Biochemist: How does a nanobody grip a site that mixes exposed backbone and charged side chains with small hydrophobic patches? The target is a RidA family protein from Ruminococcus.

Target sequence: MDFERVNIKGGSAYEDVAGYSRIVKAGPFVYVSGTTSVTPEGTVYGEGDPYEQAKYIFNKLVGLLEENGVSREEVVKVNIFATKSSYNNEITRAYSEYFKESRPCCTWIGIKELNRPTQLVEIEMQAIVGAKA

Starting nanobody: QVQLQESGGGLVQAGGSLRLSCAASGRVTPDMIFGWYRQAPGKERELVATIFGDGSTRYADSVRGRFTIARDNAKNTVYLQMNSLNPEDTAVYYCNALEQPKFPSDVFQYWGQGTQVTVSS

Predicted structure:
């Protein structure tokens, strides 16, 4: 069986330069690239504020998923990469606002760095169309 | 922060040429990746040409052989020489700068305001 595949852009010019997509839908399987709170204007939204950064990322990714026929209830995995463990409570608060009802799998890992020190968190997701919680 | 300002757009007849300029100011570094993008009415913005920090270039198939991207590091200016223009090249052309990424994820980027190129038949 061949899956229909759709590549979806996320607004970063580097997607075009490097050749990657923000989202790939392949049949029911949906993969979302790691995303930080960098705005289309090239600034970090929520500088110094891990809650606002995570909220921005979730709003952007859930919005893009919904625009493309994938509901937040179909998200089955969320991976969170944060540069300090002290950000946990704020990032978890943002996560819960979007996902406490559907309860996807969630991995949280501390990492050394992102592209800039002002980027505090990066988030990726996976969804399966038809697998609503 | 980097600011980009495009110039050199205008009206030109098919078969003609234009040279676009993108003046970069602020924290410009030699390793930044510059690109020209264009957006025609009702269409998505598309990558036209890229110039990397090492001077290597890449072009969209639709413009290969007709357009040339070049960079003058002394002037912090990137150029797009557009030859053999046809009406399908009509678009707003945008300059983009990307910070050289440490990691292949969200990358800091900067956009100019755009310059209109109109090619009449």
């Amino acid at each position: 069986m061949d899956f229909e595949r759709v590549n979806i852009k996320g607004g970063s010019a580097y997607e075009d330069v490097a050749g990657y997509s923000r989202i790939v839908k392949a049949g029911p399987f949906v993969y979302v690239s790691g995303t930080t709170s960098v705005t289309p204007e090239g600034t970090v939204y929520g500088e110094g504020d891990p809650y606002e950064q995570a909220k921005y990322i979730f709003n952007k990714l859930v919005g893009l998923l919904e625009e493309n026929g994938v509901s937040r209830e179909e998200v089955v995995k969320v991976n969170i990469f944060a540069t300090k463990s002290s950000y946990n409570n704020e990032i978890t608060r943002a996560y819960s606002e979007y996902f406490k009802e559907s309860r996807p799998c969630c991995t949280w890992i501390g990492i050394k760095e992102l592209n800039r020190p002002t980027q505090l968190v990066e988030i990726e997701m996976q969804a399966i169309v038809g697998a609503k919680a | 922060q980097v600011q980009l300002q495009e110039s050199g757009g205008g009206l030109v007849q098919a078969g003609g040429s234009l040279r676009l300029s993108c003046a970069a100011s602020g924290r410009v570094t030699p390793d930044m990746i510059f690109g020209w993008y264009r957006q025609a009415p009702g269409k998505e913005r598309e990558l036209v040409a890229t110039i990397f920090g090492d001077g290597s270039t890449r072009y969209a198939d639709s413009v290969r052989g007709r357009f040339t991207i070049a960079r003058d590091n002394a002037k912090n200016t990137v150029y797009l020489q557009m030859n053999s223009l046809n009406p399908e090249d009509t678009a707003v052309y945008y300059c983009n700068a990307l910070e050289q990424p440490k990691f292949p994820s969200d990358v800091f980027q900067y956009w100019g305001q755009g310059t209109q190129v109109t090619v009449s038949s």

Structural biologist: It has to pair the polar groups while covering the greasy ones. All structures and outcomes here are computed, with no experimental test behind them. Numbering is sequential along each chain, so nanobody positions 98 through 109 fall in the CDR3 loop.

Biochemist: What does Phe108→Pro do?

Structural biologist: Phe108 rests against target Val38, Val44, Arg116 and Gln119. The mutation ranks better and gives the new working design. Proline touches only Arg116, but binder Gln100 and Ser105 gain backbone hydrogen bonds to target Arg116 and Asn115, respectively. Removing bulk may let the loop settle.

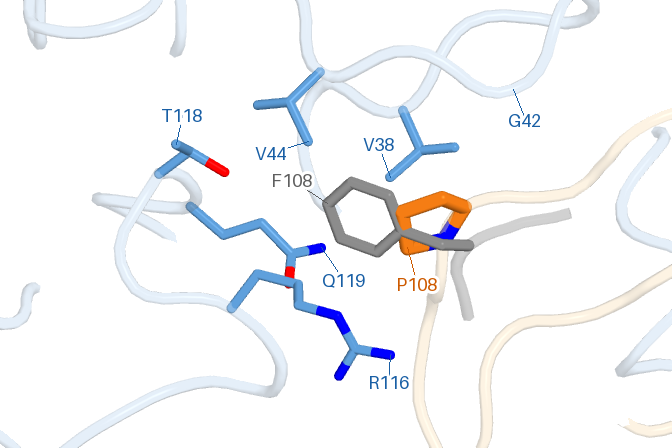
Phe108→Pro near target Val38, Val44 and Arg116, with the old side chain gray, the new one orange and target residues blue. Here and below, any dashes link polar atoms that lie close in one sampled model; only those that persist from model to model count as bonds in the text.

Biochemist: And Gln100→Pro?

Structural biologist: Gln100 makes that backbone bond to target Arg116. Proline here is predicted to be damaging. The bond survives, so the contacts offer no explanation; the ring may restrict the loop unhelpfully.

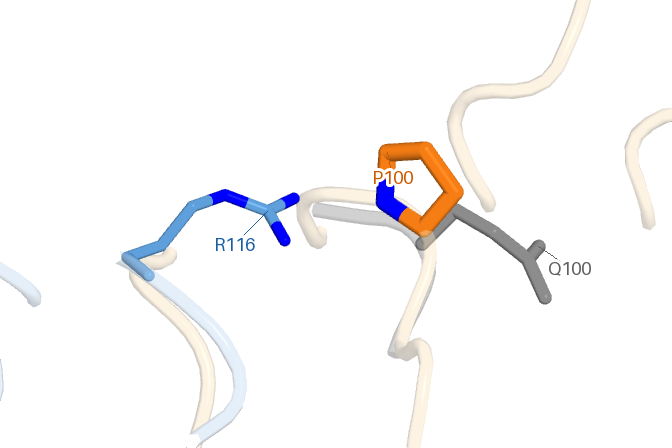
Gln100→Pro beside target Arg116.

Biochemist: What about Ser105→Asn?

Structural biologist: Ser105 hydrogen-bonds to target Glu122 and, through its backbone, Asn115. This step ranks worse. Asparagine reaches both partners, but the backbone bond goes, as does binder Gln100's to target Arg116. The larger group probably displaces the loop.

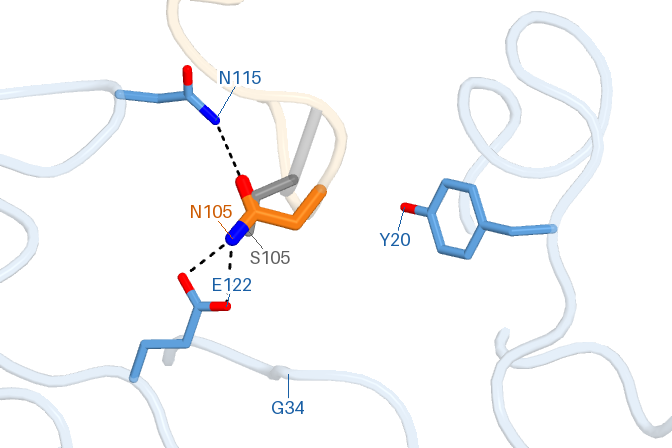
Ser105→Asn with target Asn115 and Glu122.

Biochemist: How does Gln109→Glu fare?

Structural biologist: Gln109 bonds to the target backbone at Ala13 and Gly42. Glutamate is predicted to be tolerated, but is not carried forward. It retains both bonds and adds one to target Ser12, while binder Leu98 loses touch with Ala13. Gains and losses may cancel.

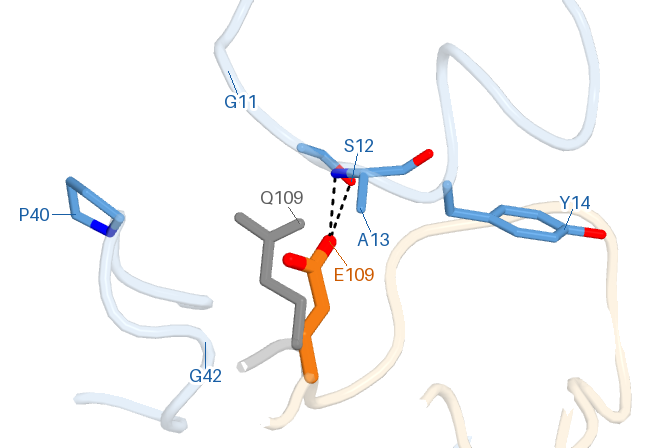
Gln109→Glu near target Ser12, Ala13 and Gly42.

Biochemist: What happens with Asp106→Ser?

Structural biologist: Asp106 forms a salt bridge with target Arg22, hydrogen-bonds to Thr36, touches Val38 and makes backbone bonds to Asn115 and Gln119. Serine ranks worse. It loses Thr36 and offers Arg22 only a hydrogen bond, suggesting that the carboxylate's charge and reach matter.

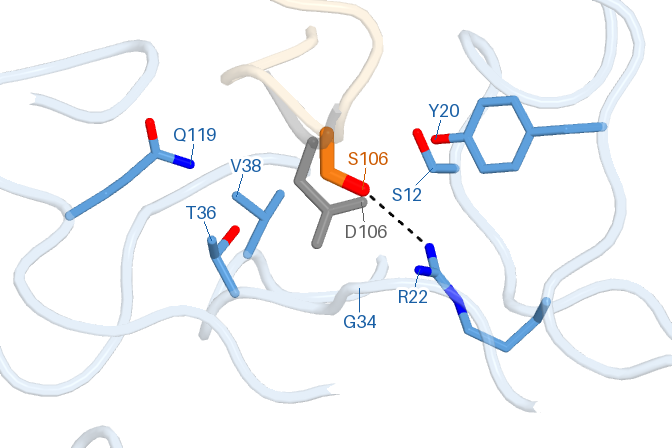
Asp106→Ser with target Arg22, Thr36 and Val38.

Biochemist: And Lys102→Met?

Structural biologist: Lys102 pairs with target Glu113 and lies against Asn115, to which its backbone also bonds. The prediction is that methionine is damaging. It touches both residues without a salt bridge, and binder Arg58 loses its bond to target Val17. A nonpolar side chain may suit these polar neighbors poorly.

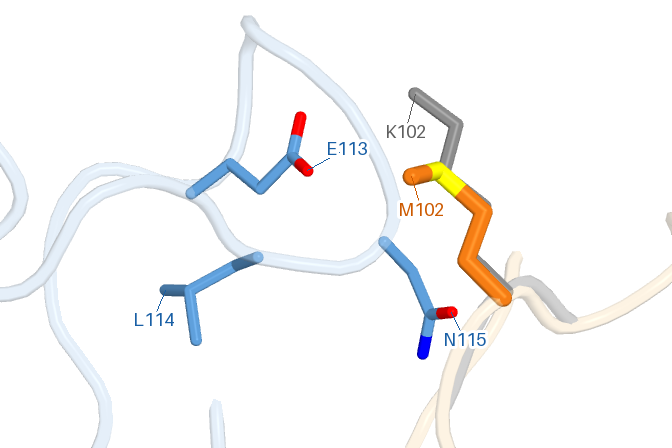
Lys102→Met beside target Glu113 and Asn115.

Biochemist: What about Lys102→Gly?

Structural biologist: Measured against the same lysine, with its modelled contacts to target Glu113 and Asn115, glycine ranks worse. Its backbone bonds to target Tyr14 instead, and binder Phe103 comes away from target Glu113 and Leu114. Extra flexibility probably lets the loop rearrange.

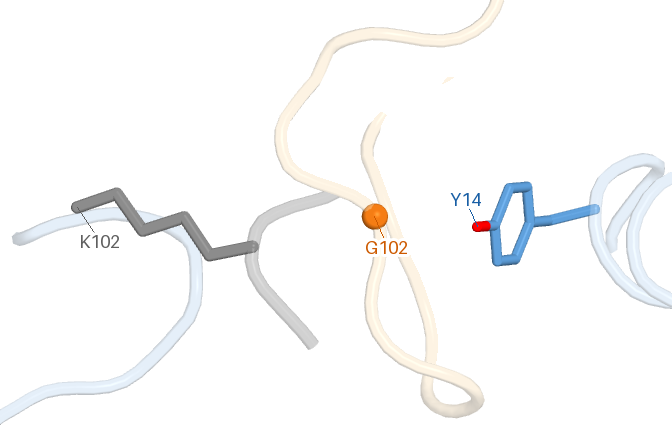
Lys102→Gly near target Tyr14, with the old binder laid onto the new pose.

Biochemist: How does Pro108→Val compare?

Structural biologist: Pro108 leans on target Arg116. The ranking hardly moves, so proline stays. Valine touches target Gly42 and Arg116, although binder Gln100 loses its backbone bond. Proline's ring seems dispensable if the residue remains compact.

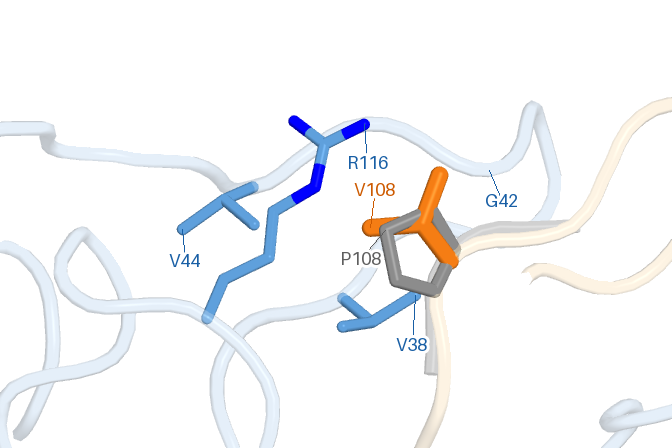
Pro108→Val with target Gly42 and Arg116.

Biochemist: What does Asp106→Asn do?

Structural biologist: Aspartate holds target Arg22 and Thr36. Its neutral counterpart is predicted to be damaging. Asparagine bonds to target Glu122 and the backbone of Gly34 and Thr36, but the salt bridge is gone. Together with serine, this points to a need for negative charge.

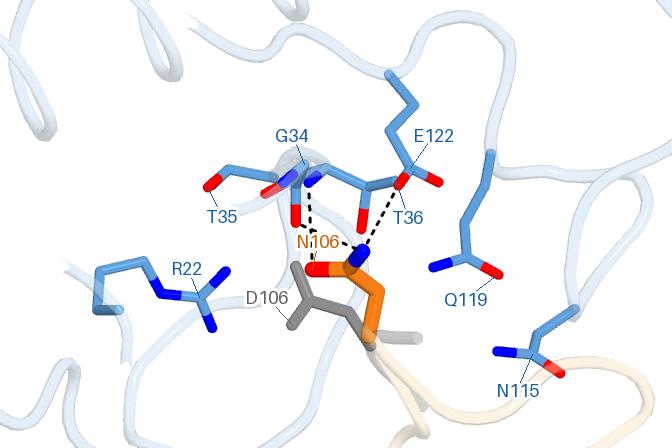
Asp106→Asn among target Arg22, Gly34, Thr36 and Glu122.

Biochemist: And Leu98→Phe?

Structural biologist: Leu98 covers Ala13, Tyr14 and Val17 on a target helix. Phenylalanine ranks worse. It keeps Tyr14 and Val17 but loses Ala13, and hydrogen bonds shift elsewhere in CDR3. The ring may be too bulky to fit without disturbing the loop.

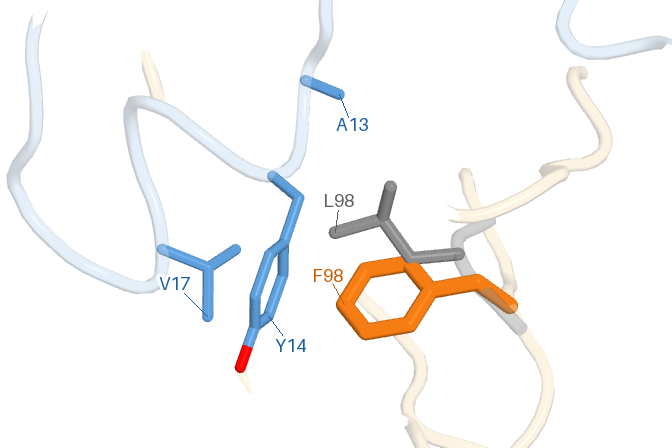
Leu98→Phe against target Ala13, Tyr14 and Val17.

Biochemist: What comes of Glu99→Leu?

Structural biologist: Glu99 lies along target Arg116 and forms a salt bridge with it. Leucine is predicted to be tolerated, though the working design keeps glutamate. Contact with Arg116 persists without the charge, so this salt bridge appears to contribute little.

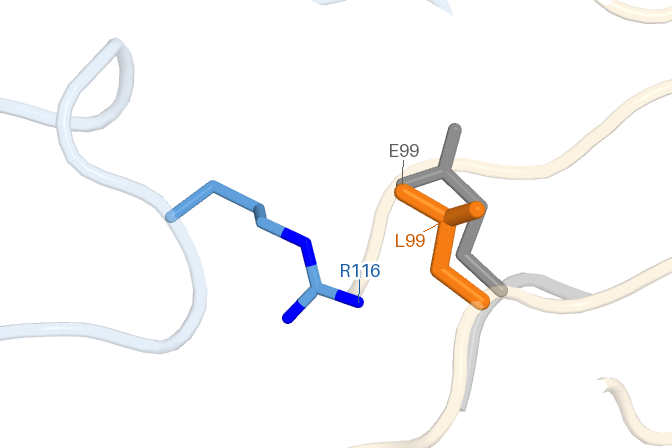
Glu99→Leu beside target Arg116.

Biochemist: How about Phe103→Leu?

Structural biologist: Phe103 spreads across target Glu113, Leu114 and Asn115. This mutation ranks worse. Leucine preserves the backbone bond to Asn115 but packs only against Leu114, so the broad aromatic face probably covers this loop better.

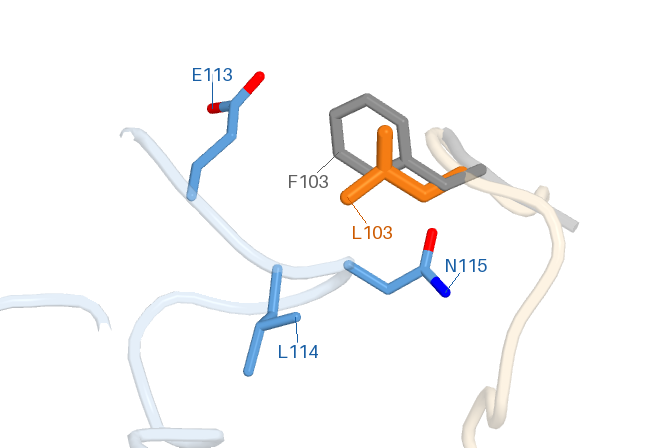
Phe103→Leu with target Glu113, Leu114 and Asn115.

Biochemist: And Lys102→Asn?

Structural biologist: Lysine's partners are still target Glu113 and Asn115. Asparagine ranks about level and is not adopted. It gives up the salt bridge, keeps the backbone bond and adds a hydrogen bond to Asn115's backbone. That polar contact may compensate in a way methionine and glycine cannot.

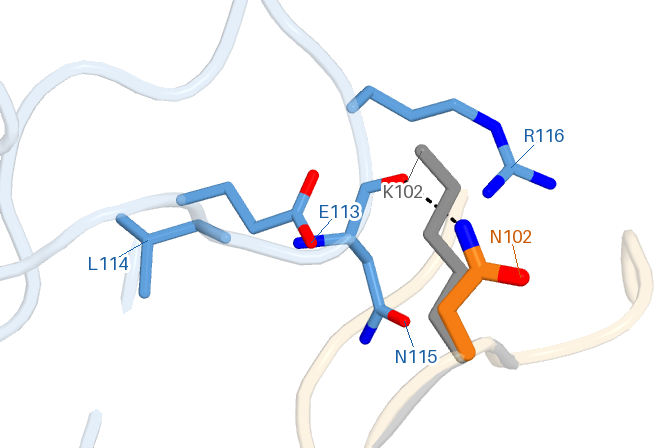
Lys102→Asn near target Glu113 and Asn115.

Biochemist: What happens with Gln109→Asn?

Structural biologist: Gln109 reaches the backbone of target Ala13 and pairs backbone to backbone with Gly42. Asparagine is predicted to be advantageous and joins Pro108 in the working design. It keeps only the Gly42 bond, while binder framework Trp111 gains contacts with target Pro40 and Glu41, and binder Arg58 loses target Val17. The shorter side chain may let the framework approach that target loop.

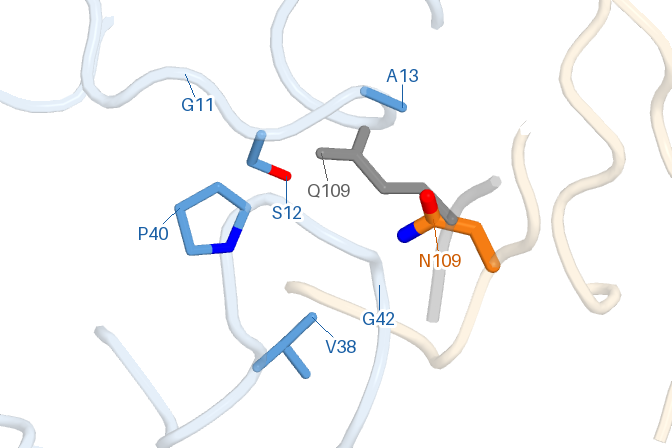
Gln109→Asn with target Ala13, Pro40 and Gly42.

Biochemist: What does Gln100→Trp do?

Structural biologist: Gln100 meets target Arg116 through its backbone alone. Tryptophan leaves the ranking essentially unchanged, and glutamine stays. The bond persists and the indole finds no steady partner, suggesting that the backbone matters most here.

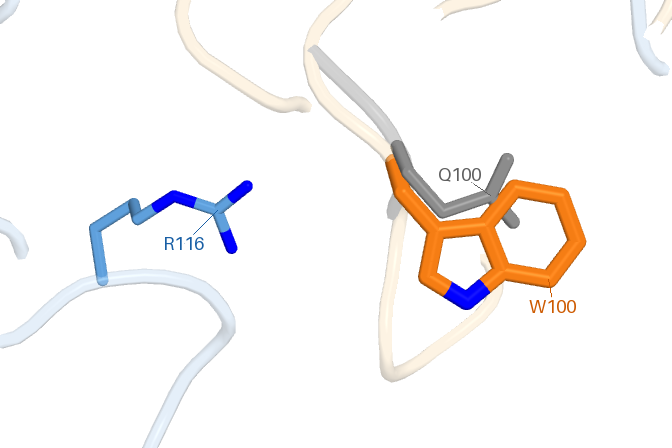
Gln100→Trp beside target Arg116.

Biochemist: And Val107→Tyr?

Structural biologist: Val107 sits against target Asn115. This step ranks far worse. Tyrosine adds contact with target Arg116, but binder Gln100 and Ser105 lose their backbone bonds to Arg116 and Asn115. The large ring may wedge the two loops apart.

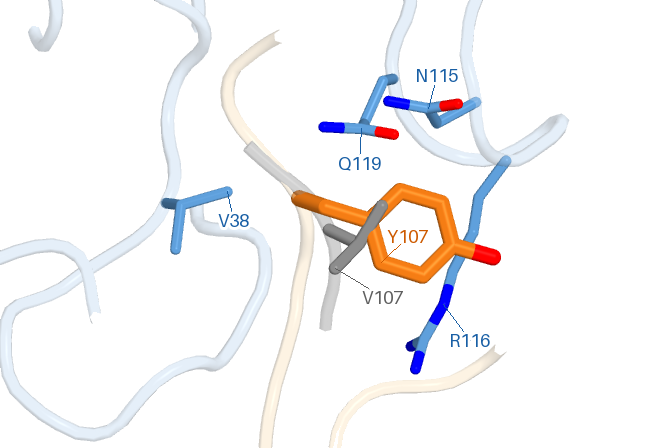
Val107→Tyr near target Asn115 and Arg116.

Biochemist: How does Leu98→Ser fare?

Structural biologist: In this working design, Leu98 touches target Ala13 and Tyr14. Serine is predicted to be damaging. It makes no lasting target contact, probably being too small and polar to cover the helix.

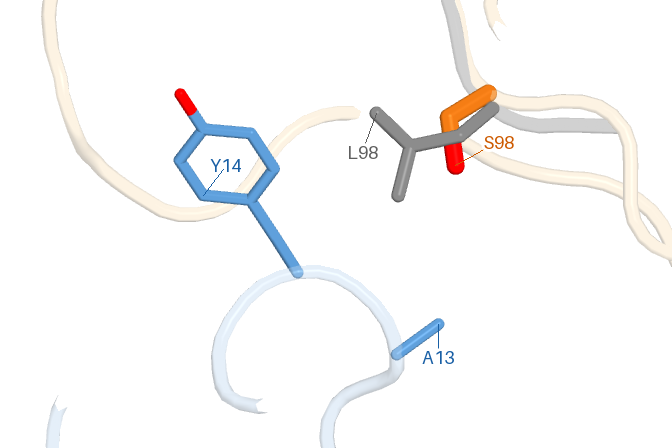
Leu98→Ser with target Ala13 and Tyr14.

Biochemist: What about Pro104→Met?

Structural biologist: Pro104 only grazes target Tyr14 and Tyr20. Methionine ranks better and is kept. It nestles against both tyrosines and target Ala18, although binder Trp111 loses its bond to target Pro40. The flexible nonpolar chain probably fills a hydrophobic patch that proline leaves open.

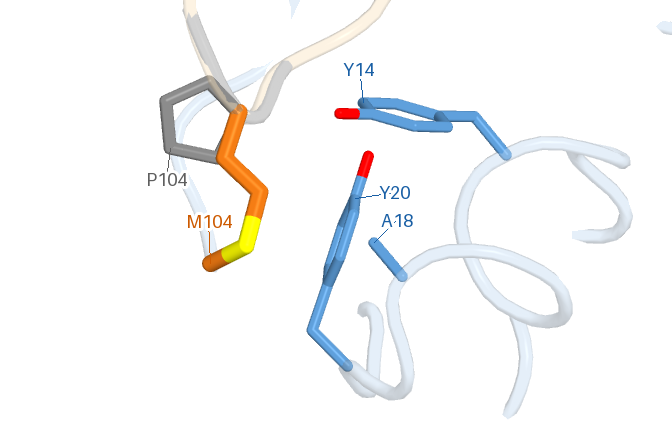
Pro104→Met among target Tyr14, Ala18 and Tyr20.

Biochemist: Which design is best overall?

Structural biologist: The one carrying Pro104→Met/Phe108→Pro/Gln109→Asn. It ranks far better than the start, and its interface is predicted with confidence.

Its sequence: QVQLQESGGGLVQAGGSLRLSCAASGRVTPDMIFGWYRQAPGKERELVATIFGDGSTRYADSVRGRFTIARDNAKNTVYLQMNSLNPEDTAVYYCNALEQPKFMSDVPNYWGQGTQVTVSS

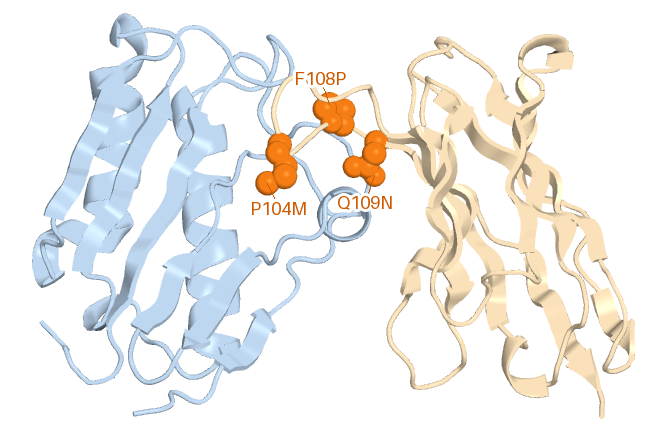
The final complex, with the target pale blue, the binder pale orange and side chains that differ from the start as orange spheres.

Biochemist: So what does this target want from a binder?

Structural biologist: The predictions favor a CDR3 whose backbone bonds to target Asn115 and Arg116, with a carboxylate at binder position 106 facing target Arg22. They favor nonpolar side chains of matched size: leucine at 98 on the target helix, phenylalanine at 103 across target Glu113 through Asn115, and methionine at 104 against the tyrosines. Binder position 102 suits lysine or asparagine, 105 a small serine, 107 and 108 compact residues, and 109 the shorter amide. Positions 99 and 100 allow more freedom.

They disfavor neutralizing Asp106, shrinking Phe103, putting serine or phenylalanine at 98, proline at 100, or glycine or methionine at 102, and above all placing a bulky tyrosine at 107. An added contact may not repay the backbone bonds it displaces.